# Side-chain substitutions in a minibinder against flagellar FliJ

The target was the flagellar FliJ protein from Planctomycetaceae.

Target sequence: MSFKFRLESLLTYRRFQLDQCRQLMAEVMRDRANCEDSIGKLQSERDSSLETMRSENSSGQINVRRMASLRYDVSQLDRNKRELMSRIARYEHQLQLCRQAVQQADAAVKTLERLKEKQQKVDEAKQLKKSEIDLQDAWAAVNLRS

Starting minibinder sequence: MSDHDEKLKKLKENYEFFKRALKEYFRLLKEAPNPLEAVEKFVKDEEKKADGDSKLIIKVLKKMVKEEKKQ

A model of the two together, with the target as the first chain:
């Protein structure tokens, strides 16, 4: 008869909990990366607008409406960039919490796995001892026949 | 509250709920005059209080009670 761990359902749930923590951490990491990509695009747009402003200013042919529009665009890009940087800071905090949750869930799983292994070793020793006793009984039965 | 914050909150609440429930479960098994009746009643009482987020935890506790009865 195979070994049956009394707390198998608890171990299964703790493993599920660890998987949930890992999945959430992966989601936060993906969303942070997307924000980082978006910041890169905003920076490129901002750099392009600043280059256009610099080029028009150096040419000596200034279009006042176009310069005002470019300044507004840069201001909007800067505001959007700051918002995304704020989101990244929030993601970094959430990742710290995710790492702590993974650590805690992993420790709980490892504790139960070690307990299961210990109980399996005790059960294996009992089965080996019973097999030795059964062999001794079989030898005794054979010897009594004679 | 962001979607991630909500998920983190639920994970923390479920963990703390189960931690408290397990402590009481094992305390009852160790200390109650009739341990099997005590844990069975405890799990039924917790089931009445459980919301949707806690139902999986209650299923786990019910399985643990069934395993205790097999001994």
């Amino acid at each position: 008869m195979s070994f049956k761990f009394r707390l198998e359902s608890l171990l299964t749930y703790r493993r599920f909990q660890l998987d949930q923590c890992r999945q959430l951490m992966a989601e936060v990491m993906r969303d942070r990366a997307n924000c980082e990509d978006s910041i890169g695009k905003l920076q490129s747009e901002r750099d392009s607008s600043l280059e256009t402003m610099r080029s028009e200013n150096s040419s000596g042919q200034i279009n006042v409406r176009r310069m005002a529009s470019l300044r507004y665009d840069v201001s909007q890009l800067d505001r959007n960039k700051r918002e995304l940087m704020s989101r990244i800071a929030r993601y970094e905090h959430q990742l710290q919490l995710c790492r702590q949750a993974v650590q805690q869930a992993d420790a709980a799983v490892k504790t139960l796995e070690r307990l299961k292994e210990k109980q399996q070793k005790v059960d294996e020793a009992k089965q080996l001892k019973k097999s030795e006793i059964d062999l001794q009984d079989a030898w005794a039965a054979v010897n009594l026949r004679s | 509250m962001s979607d991630h914050d909500e998920k983190l909150k639920k994970l923390k609440e479920n963990y703390e709920f189960f931690k408290r429930a397990l402590k009481e479960y094992f305390r009852l098994l160790k200390e109650a005059p009739n341990p099997l009746e005590a844990v069975e009643k405890f799990v039924k009482d917790e089931e009445k209080k459980a919301d949707g987020d806690s139902k999986l935890i209650i299923k786990v506790l019910k399985k643990m009670v069934k395993e205790e009865k097999k001994q």

All structures and effects on binding described here come from computation rather than experiment.

## The two ends of the interface

The first mutant changed binder Lys7 to Leu, which was predicted to diminish binding greatly. Lys7, in helix 1, had rested against target Leu24 and formed a salt bridge with target Glu27, whereas the mutant could not be placed reliably on the target. Leucine offers a nonpolar surface but no charge, so the missing salt bridge was a likely cause.

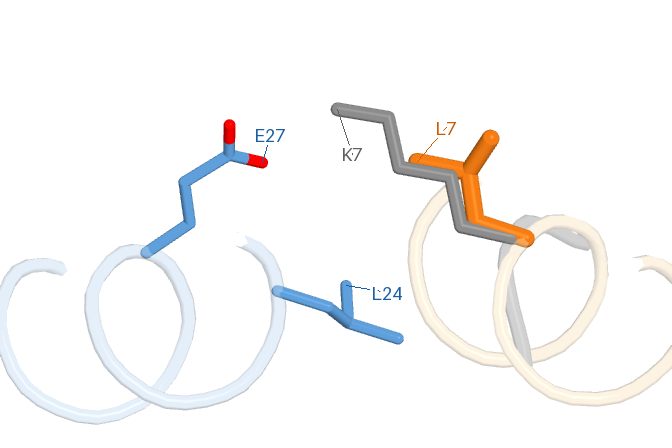
Binder Lys7 to Leu near target Leu24 and Glu27, with the old side chain in gray, the new one in orange and target residues in blue. The close-ups each come from a single predicted structure, whose polar contacts are dashed; only those that persist from model to model count as bonds in the text.

Changing Gln71 to Tyr, at the binder's C terminus, left predicted binding essentially unchanged. Both side chains lay against target Arg6, and the aromatic ring found no new partner. The starting design remained the running best.

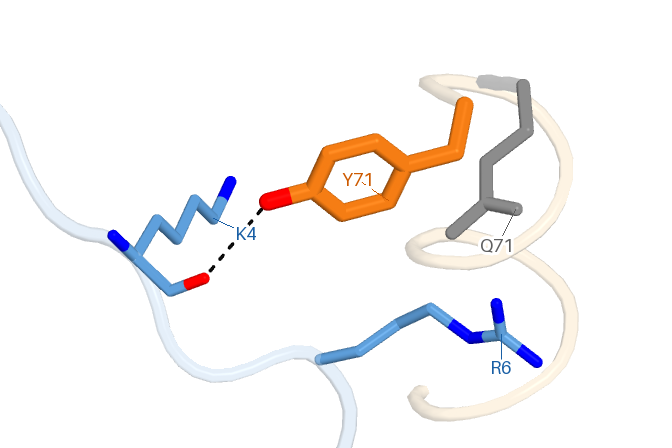
Binder Gln71 to Tyr, with target Lys4 and Arg6.

Substituting His4 to Gly, early in helix 1, gave a large predicted loss. The histidine had contacted target Glu27, Val28 and Tyr91 and hydrogen-bonded to target Asp31. With glycine, no dependable model of the complex emerged. Removing the side chain presumably forfeited these interactions, and glycine's flexibility may also have loosened the helix.

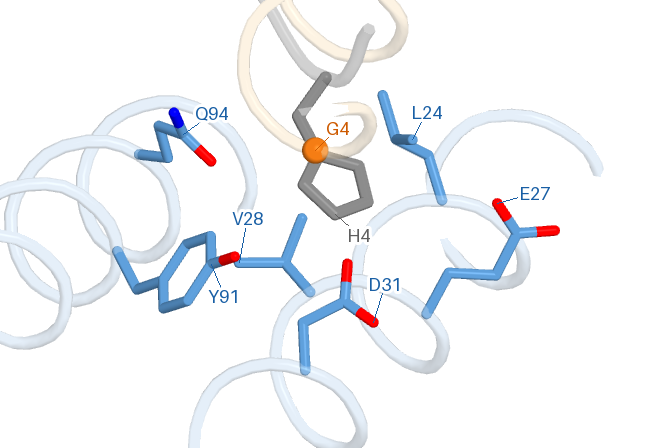
Binder His4 to Gly, with target Glu27, Val28, Asp31 and Tyr91.

A mutant combining Leu8 to Lys with Gln71 to Leu was strongly disfavored by the calculation. Binder Leu8, in helix 1, had nestled among target Leu24, Gln94, Leu97 and Cys98, and Gln71 had met target Arg6. The mutant's position on the target was uncertain. Burying a charge in the largely nonpolar site around position 8 was a plausible cause, although neither substitution was tested alone.

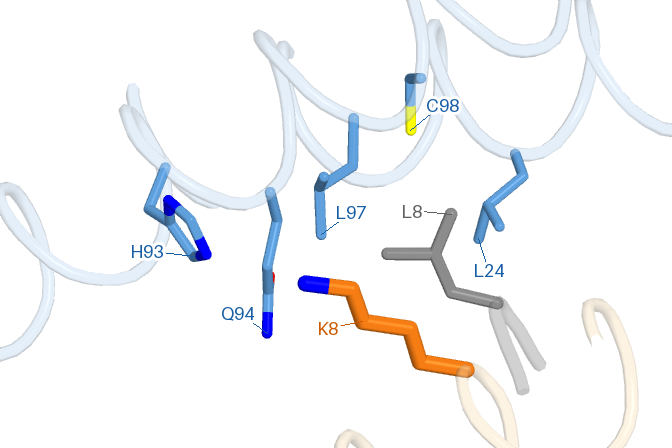
Binder Leu8 to Lys, superimposed on the earlier design's pose, with target Leu24, Gln94, Leu97 and Cys98.

Lys63 to Gln, in binder helix 3, was computed to be neutral. Glutamine lay against target Ser9 as lysine had, suggesting that this contact needed no charge. Binder Phe18 lost touch with target Arg14 at no evident cost, and the running best stood.

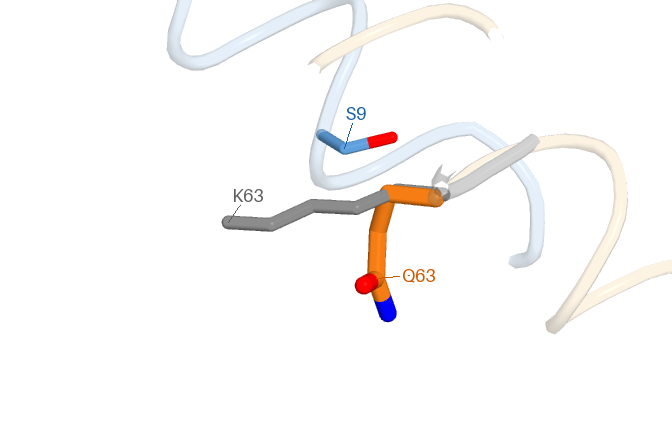
Binder Lys63 to Gln beside target Ser9.

## Helix 1 and its neighbors

With His4 to Met and Phe18 to Tyr together, the modelled interaction got much weaker. Met4 touched target Leu24, Glu27, Val28 and Gln94, but lacked histidine's contact with Tyr91 and hydrogen bond to Asp31. Farther along helix 1, Phe18 had lain against target Leu10, Tyr13 and Arg14; tyrosine kept Tyr13 and hydrogen-bonded to Arg14 but left Leu10. Binder Leu8 also lost target Leu97 and Cys98. Either substitution could have disturbed the seating of the helix.

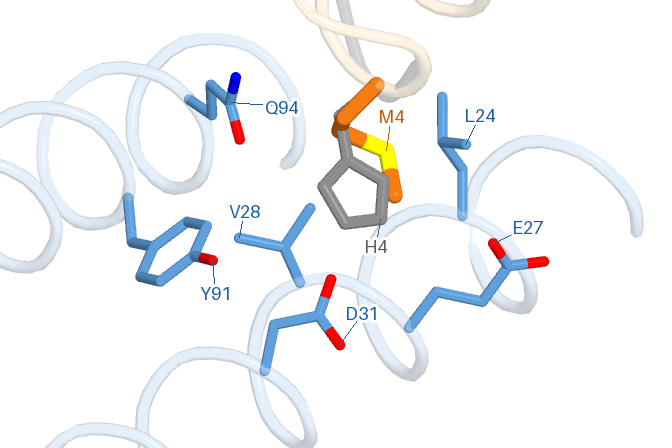
Binder His4 to Met, with target Leu24, Glu27, Val28, Asp31, Tyr91 and Gln94.

Pairing Lys7 to Leu with Ile57 to Leu produced a large predicted loss. Binder Ile57, in helix 3, had touched target Tyr13, but the mutant yielded no trustworthy arrangement in which to follow that contact. Lys7 to Leu, which removes the salt bridge to target Glu27, had behaved this way alone, so little could be learned about position 57.

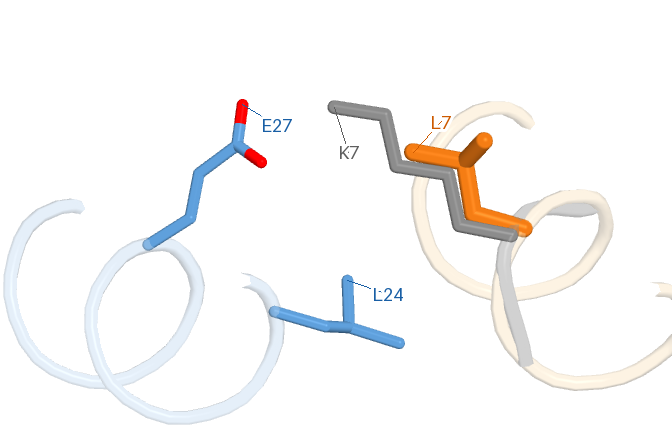
Binder Lys7 to Leu, with target Leu24 and Glu27.

The combination of Leu8 to Ile and Leu22 to Thr was predicted to boost binding. Ile8 kept leucine's partners, target Leu24, Gln94, Leu97 and Cys98, and the smaller Thr22, later in helix 1, still touched target Leu10. Elsewhere, binder Met1 settled against target Arg87, Arg90 and Tyr91, while binder Ser2 lost its hydrogen bond to target Gln94. The branched side chains may have subtly repositioned the helix, but neither could be credited separately. This mutant became the running best, and both substitutions were carried forward.

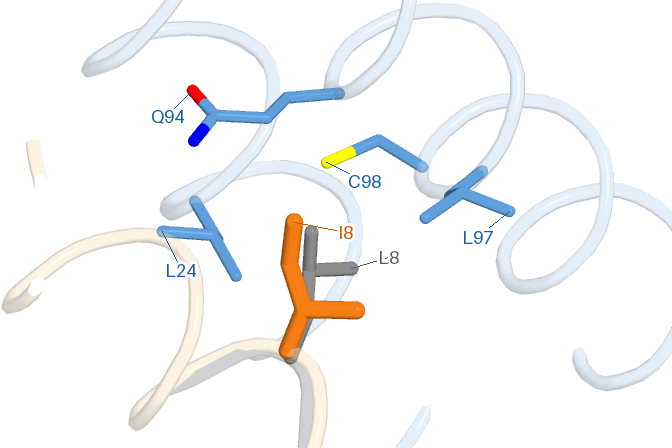
Binder Leu8 to Ile among target Leu24, Gln94, Leu97 and Cys98.

On this new background, His4 to Tyr with Gln71 to Glu made little difference to predicted binding. Tyr4 retained the contacts with target Val28 and Tyr91 and the hydrogen bond to Asp31. It gave up histidine's interactions with target Gln94 but reached Leu24 and hydrogen-bonded to the backbone of Glu27. A ring bearing a hydrogen-bond donor thus appeared to suit this site. Binder Glu71 added a salt bridge to target Arg6, yet the pair brought no net gain and was not retained.

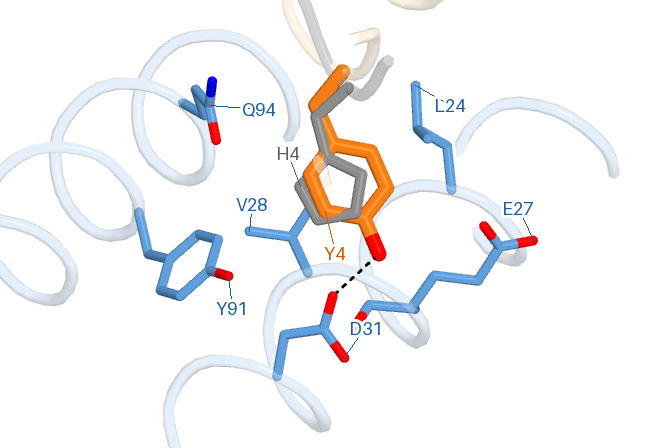
Binder His4 to Tyr, with target Leu24, Glu27, Val28, Asp31, Tyr91 and Gln94.

Met1 to Asn together with Leu11 to His was computed to be unfavorable. At the binder's N terminus, asparagine kept a backbone hydrogen bond to target Gln94 but lost methionine's contacts with Arg87, Arg90 and Tyr91. In helix 1, Leu11 had spanned target Gln20, Cys21 and Leu24, whereas histidine reached only Cys21. Both substitutions replaced a nonpolar side chain with a polar one, and the reduced packing probably accounted for the loss.

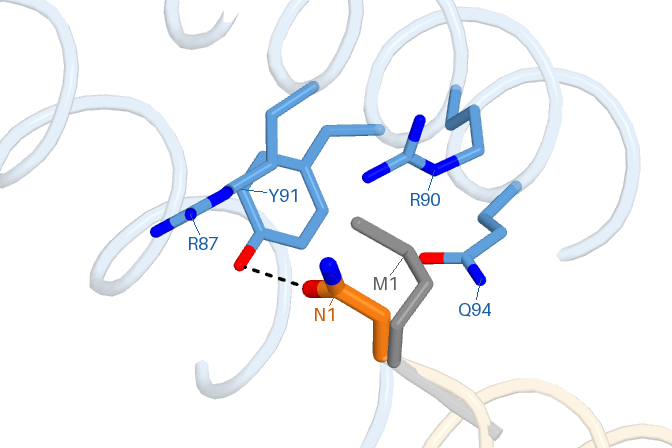
Binder Met1 to Asn, with target Arg87, Arg90, Tyr91 and Gln94.

## The surface around target Leu10

The single substitution Phe18 to Leu gave a predicted gain. Leucine preserved the ring's contacts with target Leu10, Tyr13 and Arg14, while binder Val60 and Met64, both in helix 3, came into contact with target Leu10. The smaller side chain may have let helices 1 and 3 close more snugly around that residue. This mutant became the running best, now carrying Ile8, Leu18 and Thr22.

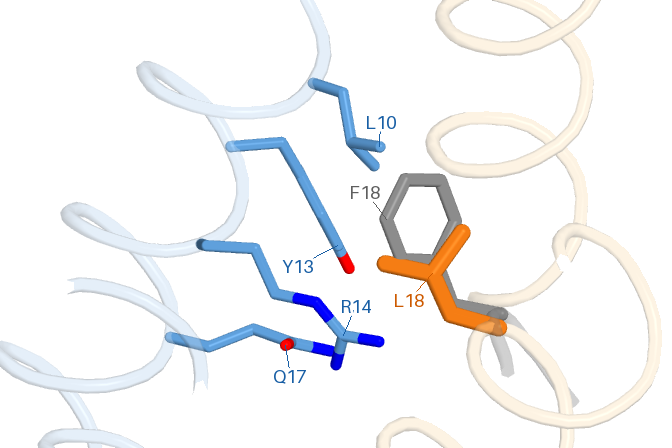
Binder Phe18 to Leu, with target Leu10, Tyr13 and Arg14.

When Leu18 to Phe was combined with Gln71 to Glu, the modelled interaction became far weaker. The restored ring had the same partners as leucine, but binder Thr22 and Val60 lost target Leu10, and binder Lys63 lost target Ser9, which Val60 now touched. This fitted the idea that a ring crowds its neighbors away from Leu10. Glu71 also failed to hold target Arg6 this time, which may help explain why the loss went beyond undoing the previous gain.

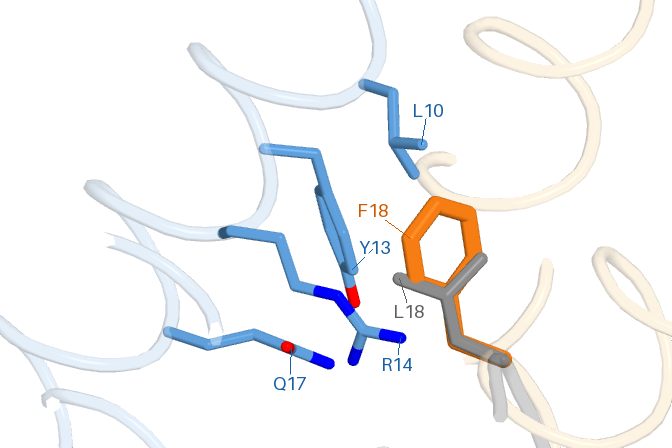
Binder Leu18 to Phe, with target Leu10, Tyr13 and Arg14.

Glu67 to Asp, in binder helix 3, had no appreciable effect on predicted binding. Both acids only grazed target Arg6, so shortening the side chain apparently sacrificed little. The running best was kept.

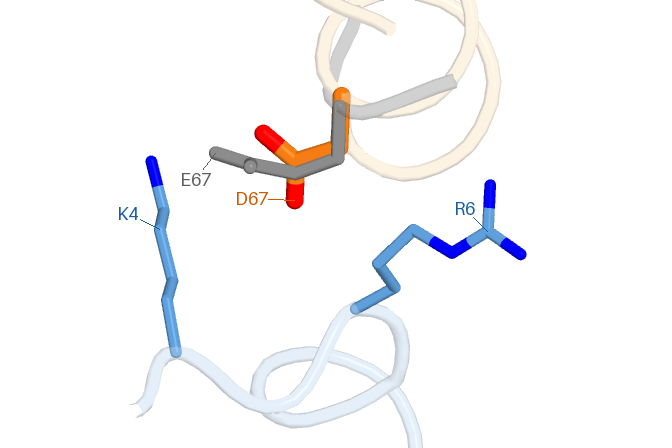
Binder Glu67 to Asp near target Lys4 and Arg6.

Phe26 to Tyr, in binder helix 1, was predicted to diminish binding. Either ring lay against target Leu7, in a loop near the target's N terminus. In the mutant, however, binder Met64 lost target Leu10, while binder Val60 picked up target Ser9. The added hydroxyl may have suited these nonpolar surroundings poorly and nudged helix 3, although the contacts did not establish this.

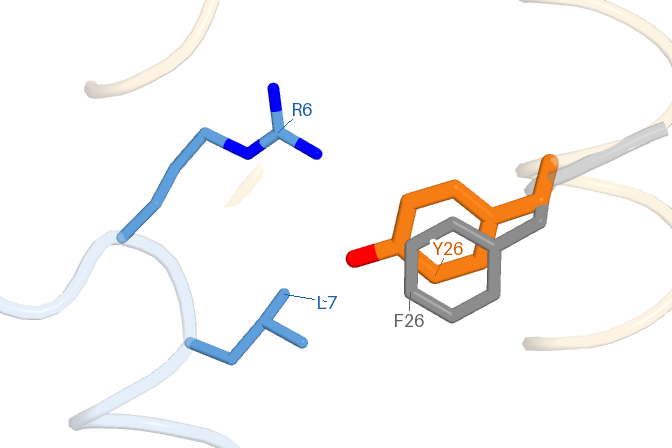
Binder Phe26 to Tyr, with target Arg6 and Leu7.

## The middle and margins of the interface

The mutant carrying Tyr15 to Gln and Ile57 to Tyr was disfavored by the calculation. Binder Tyr15, midway along helix 1, had rested on target Gln104 and hydrogen-bonded to its backbone; glutamine made the equivalent interactions with target Ala101 instead. Tyr57 touched target Tyr13 as isoleucine had. Binder Lys12 gained a hydrogen bond to target Gln100, but binder Leu11 lost target Gln20, and binder Leu18 lost target Leu10 and Arg14. Looser packing along helix 1 was a likely cause, and either substitution could have produced it.

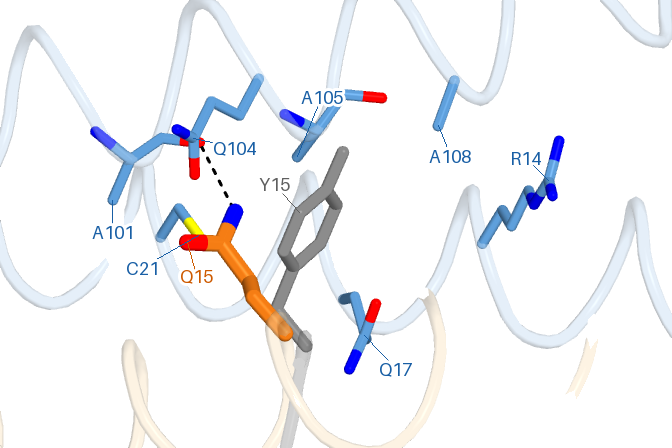
Binder Tyr15 to Gln, with target Ala101 and Gln104.

Changing binder Lys7 to Arg left the modelled interaction about as strong as that of the running best, which stayed in place. Arginine preserved both the contact with target Leu24 and the salt bridge to Glu27. Set beside the leucine result, this suggested that the site called for a long, positively charged side chain and accepted either kind.

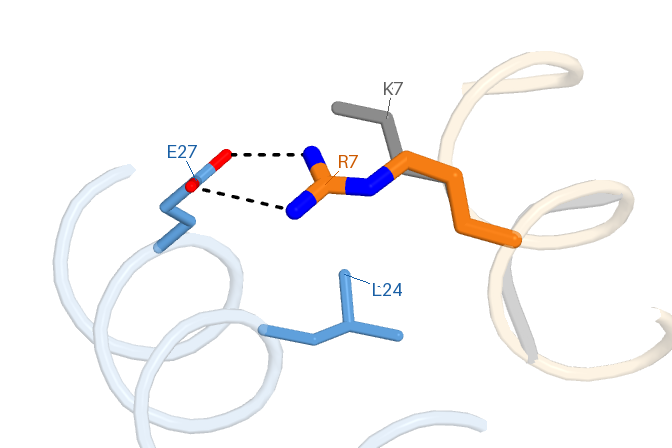
Binder Lys7 to Arg, with target Leu24 and Glu27.

Ser2 to Ala combined with Lys7 to Arg was also computed to be neutral. In the running best, Ser2 of the binder's N-terminal loop was again hydrogen-bonded to target Gln94. Alanine lost that bond and merely brushed target Asp31 and Tyr91, while Arg7 behaved as before. Because arginine alone had changed little, the serine's hydrogen bond appeared dispensable. Neither substitution was kept.

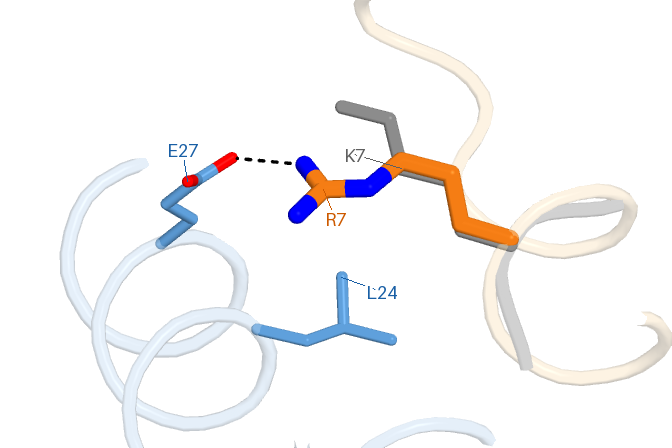
Binder Lys7 to Arg beside target Leu24 and Glu27, in the mutant also carrying Ser2 to Ala.

Ser2 to Gln with Tyr15 to Trp brought neither a predicted gain nor a predicted loss. Binder Gln2 made no lasting contact with the target. Trp15 lacked tyrosine's hydrogen bond to the backbone of target Gln104, but spread across target Arg14, Gln104, Ala105 and Ala108. The broader ring may have compensated for the missing bond. The running best was unchanged.

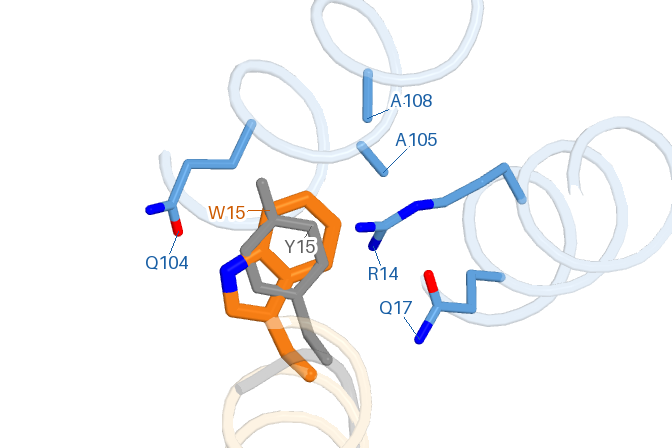
Binder Tyr15 to Trp, with target Arg14, Gln104, Ala105 and Ala108.

Glu67 to Trp left predicted binding much the same and was not adopted. Where binder Glu67 had only skimmed target Arg6, tryptophan lay against target Lys4, Phe5 and Arg6. The contacts did not explain why this added surface earned nothing, though the end of the target chain may be too mobile to offer a firm hold.

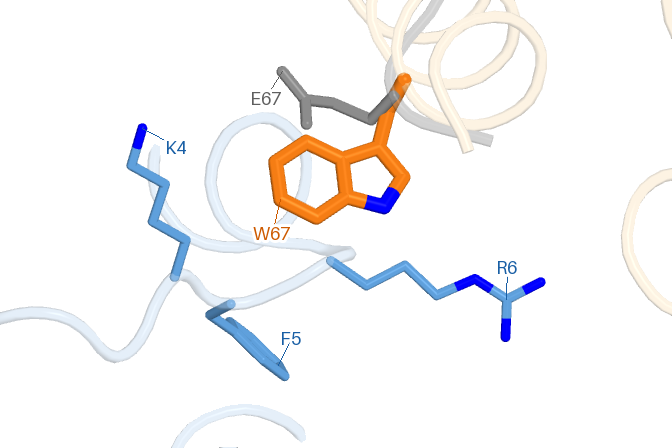
Binder Glu67 to Trp, with target Lys4, Phe5 and Arg6.

## What the target wants from a binder

The best design overall carried Leu8 to Ile, Phe18 to Leu and Leu22 to Thr. It was predicted to bind far more strongly than the starting design, and its interface was modelled with confidence.

Final minibinder sequence: MSDHDEKIKKLKENYEFLKRATKEYFRLLKEAPNPLEAVEKFVKDEEKKADGDSKLIIKVLKKMVKEEKKQ

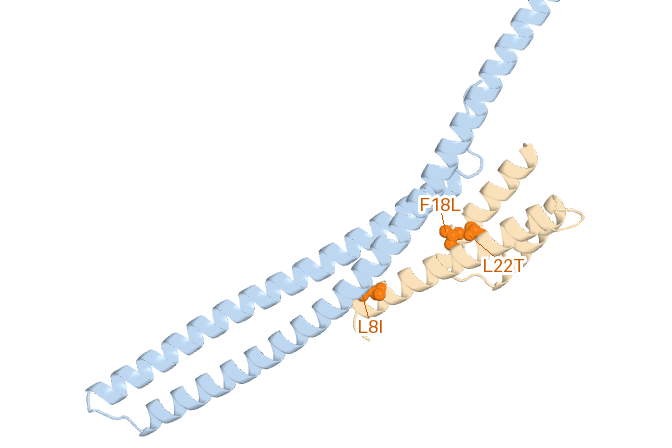
The whole final complex, with the target in pale blue, the binder in pale orange and the side chains that differ from the start as orange spheres.

Early in binder helix 1, the predictions favored a hydrogen-bonding ring at position 4, facing target Val28, Asp31 and Tyr91, and lysine or arginine at position 7, opposite target Glu27. Aliphatic side chains suited positions 8 and 11, on either side of target Leu24. An aromatic residue appeared to suit position 15, against target Gln104.

Around target Leu10 and Tyr13, the predictions favored compact packing, with leucine preferred to phenylalanine at binder position 18. Binder Thr22, Val60 and Met64 completed the cluster on target Leu10, and Phe26 covered target Leu7. Binder Leu56 and Ile57 lay against target Tyr13, and binder Glu68 formed a salt bridge with target Arg6, although their contributions were never isolated. Binder positions 2, 63, 67 and 71 accepted some substitutions without predicted benefit.

The calculation most clearly disfavored glycine at binder position 4, leucine at 7 and tyrosine at 26. Lysine at 8, methionine at 4, tyrosine at 18 or 57, asparagine at 1, histidine at 11 and glutamine at 15 warranted caution, though each was seen only alongside another substitution. Overall, the predictions favored preserving the polar interactions with target Glu27 and Asp31 and fitting nonpolar side chains closely around target Leu10 and Leu24, rather than adding bulk at the margins.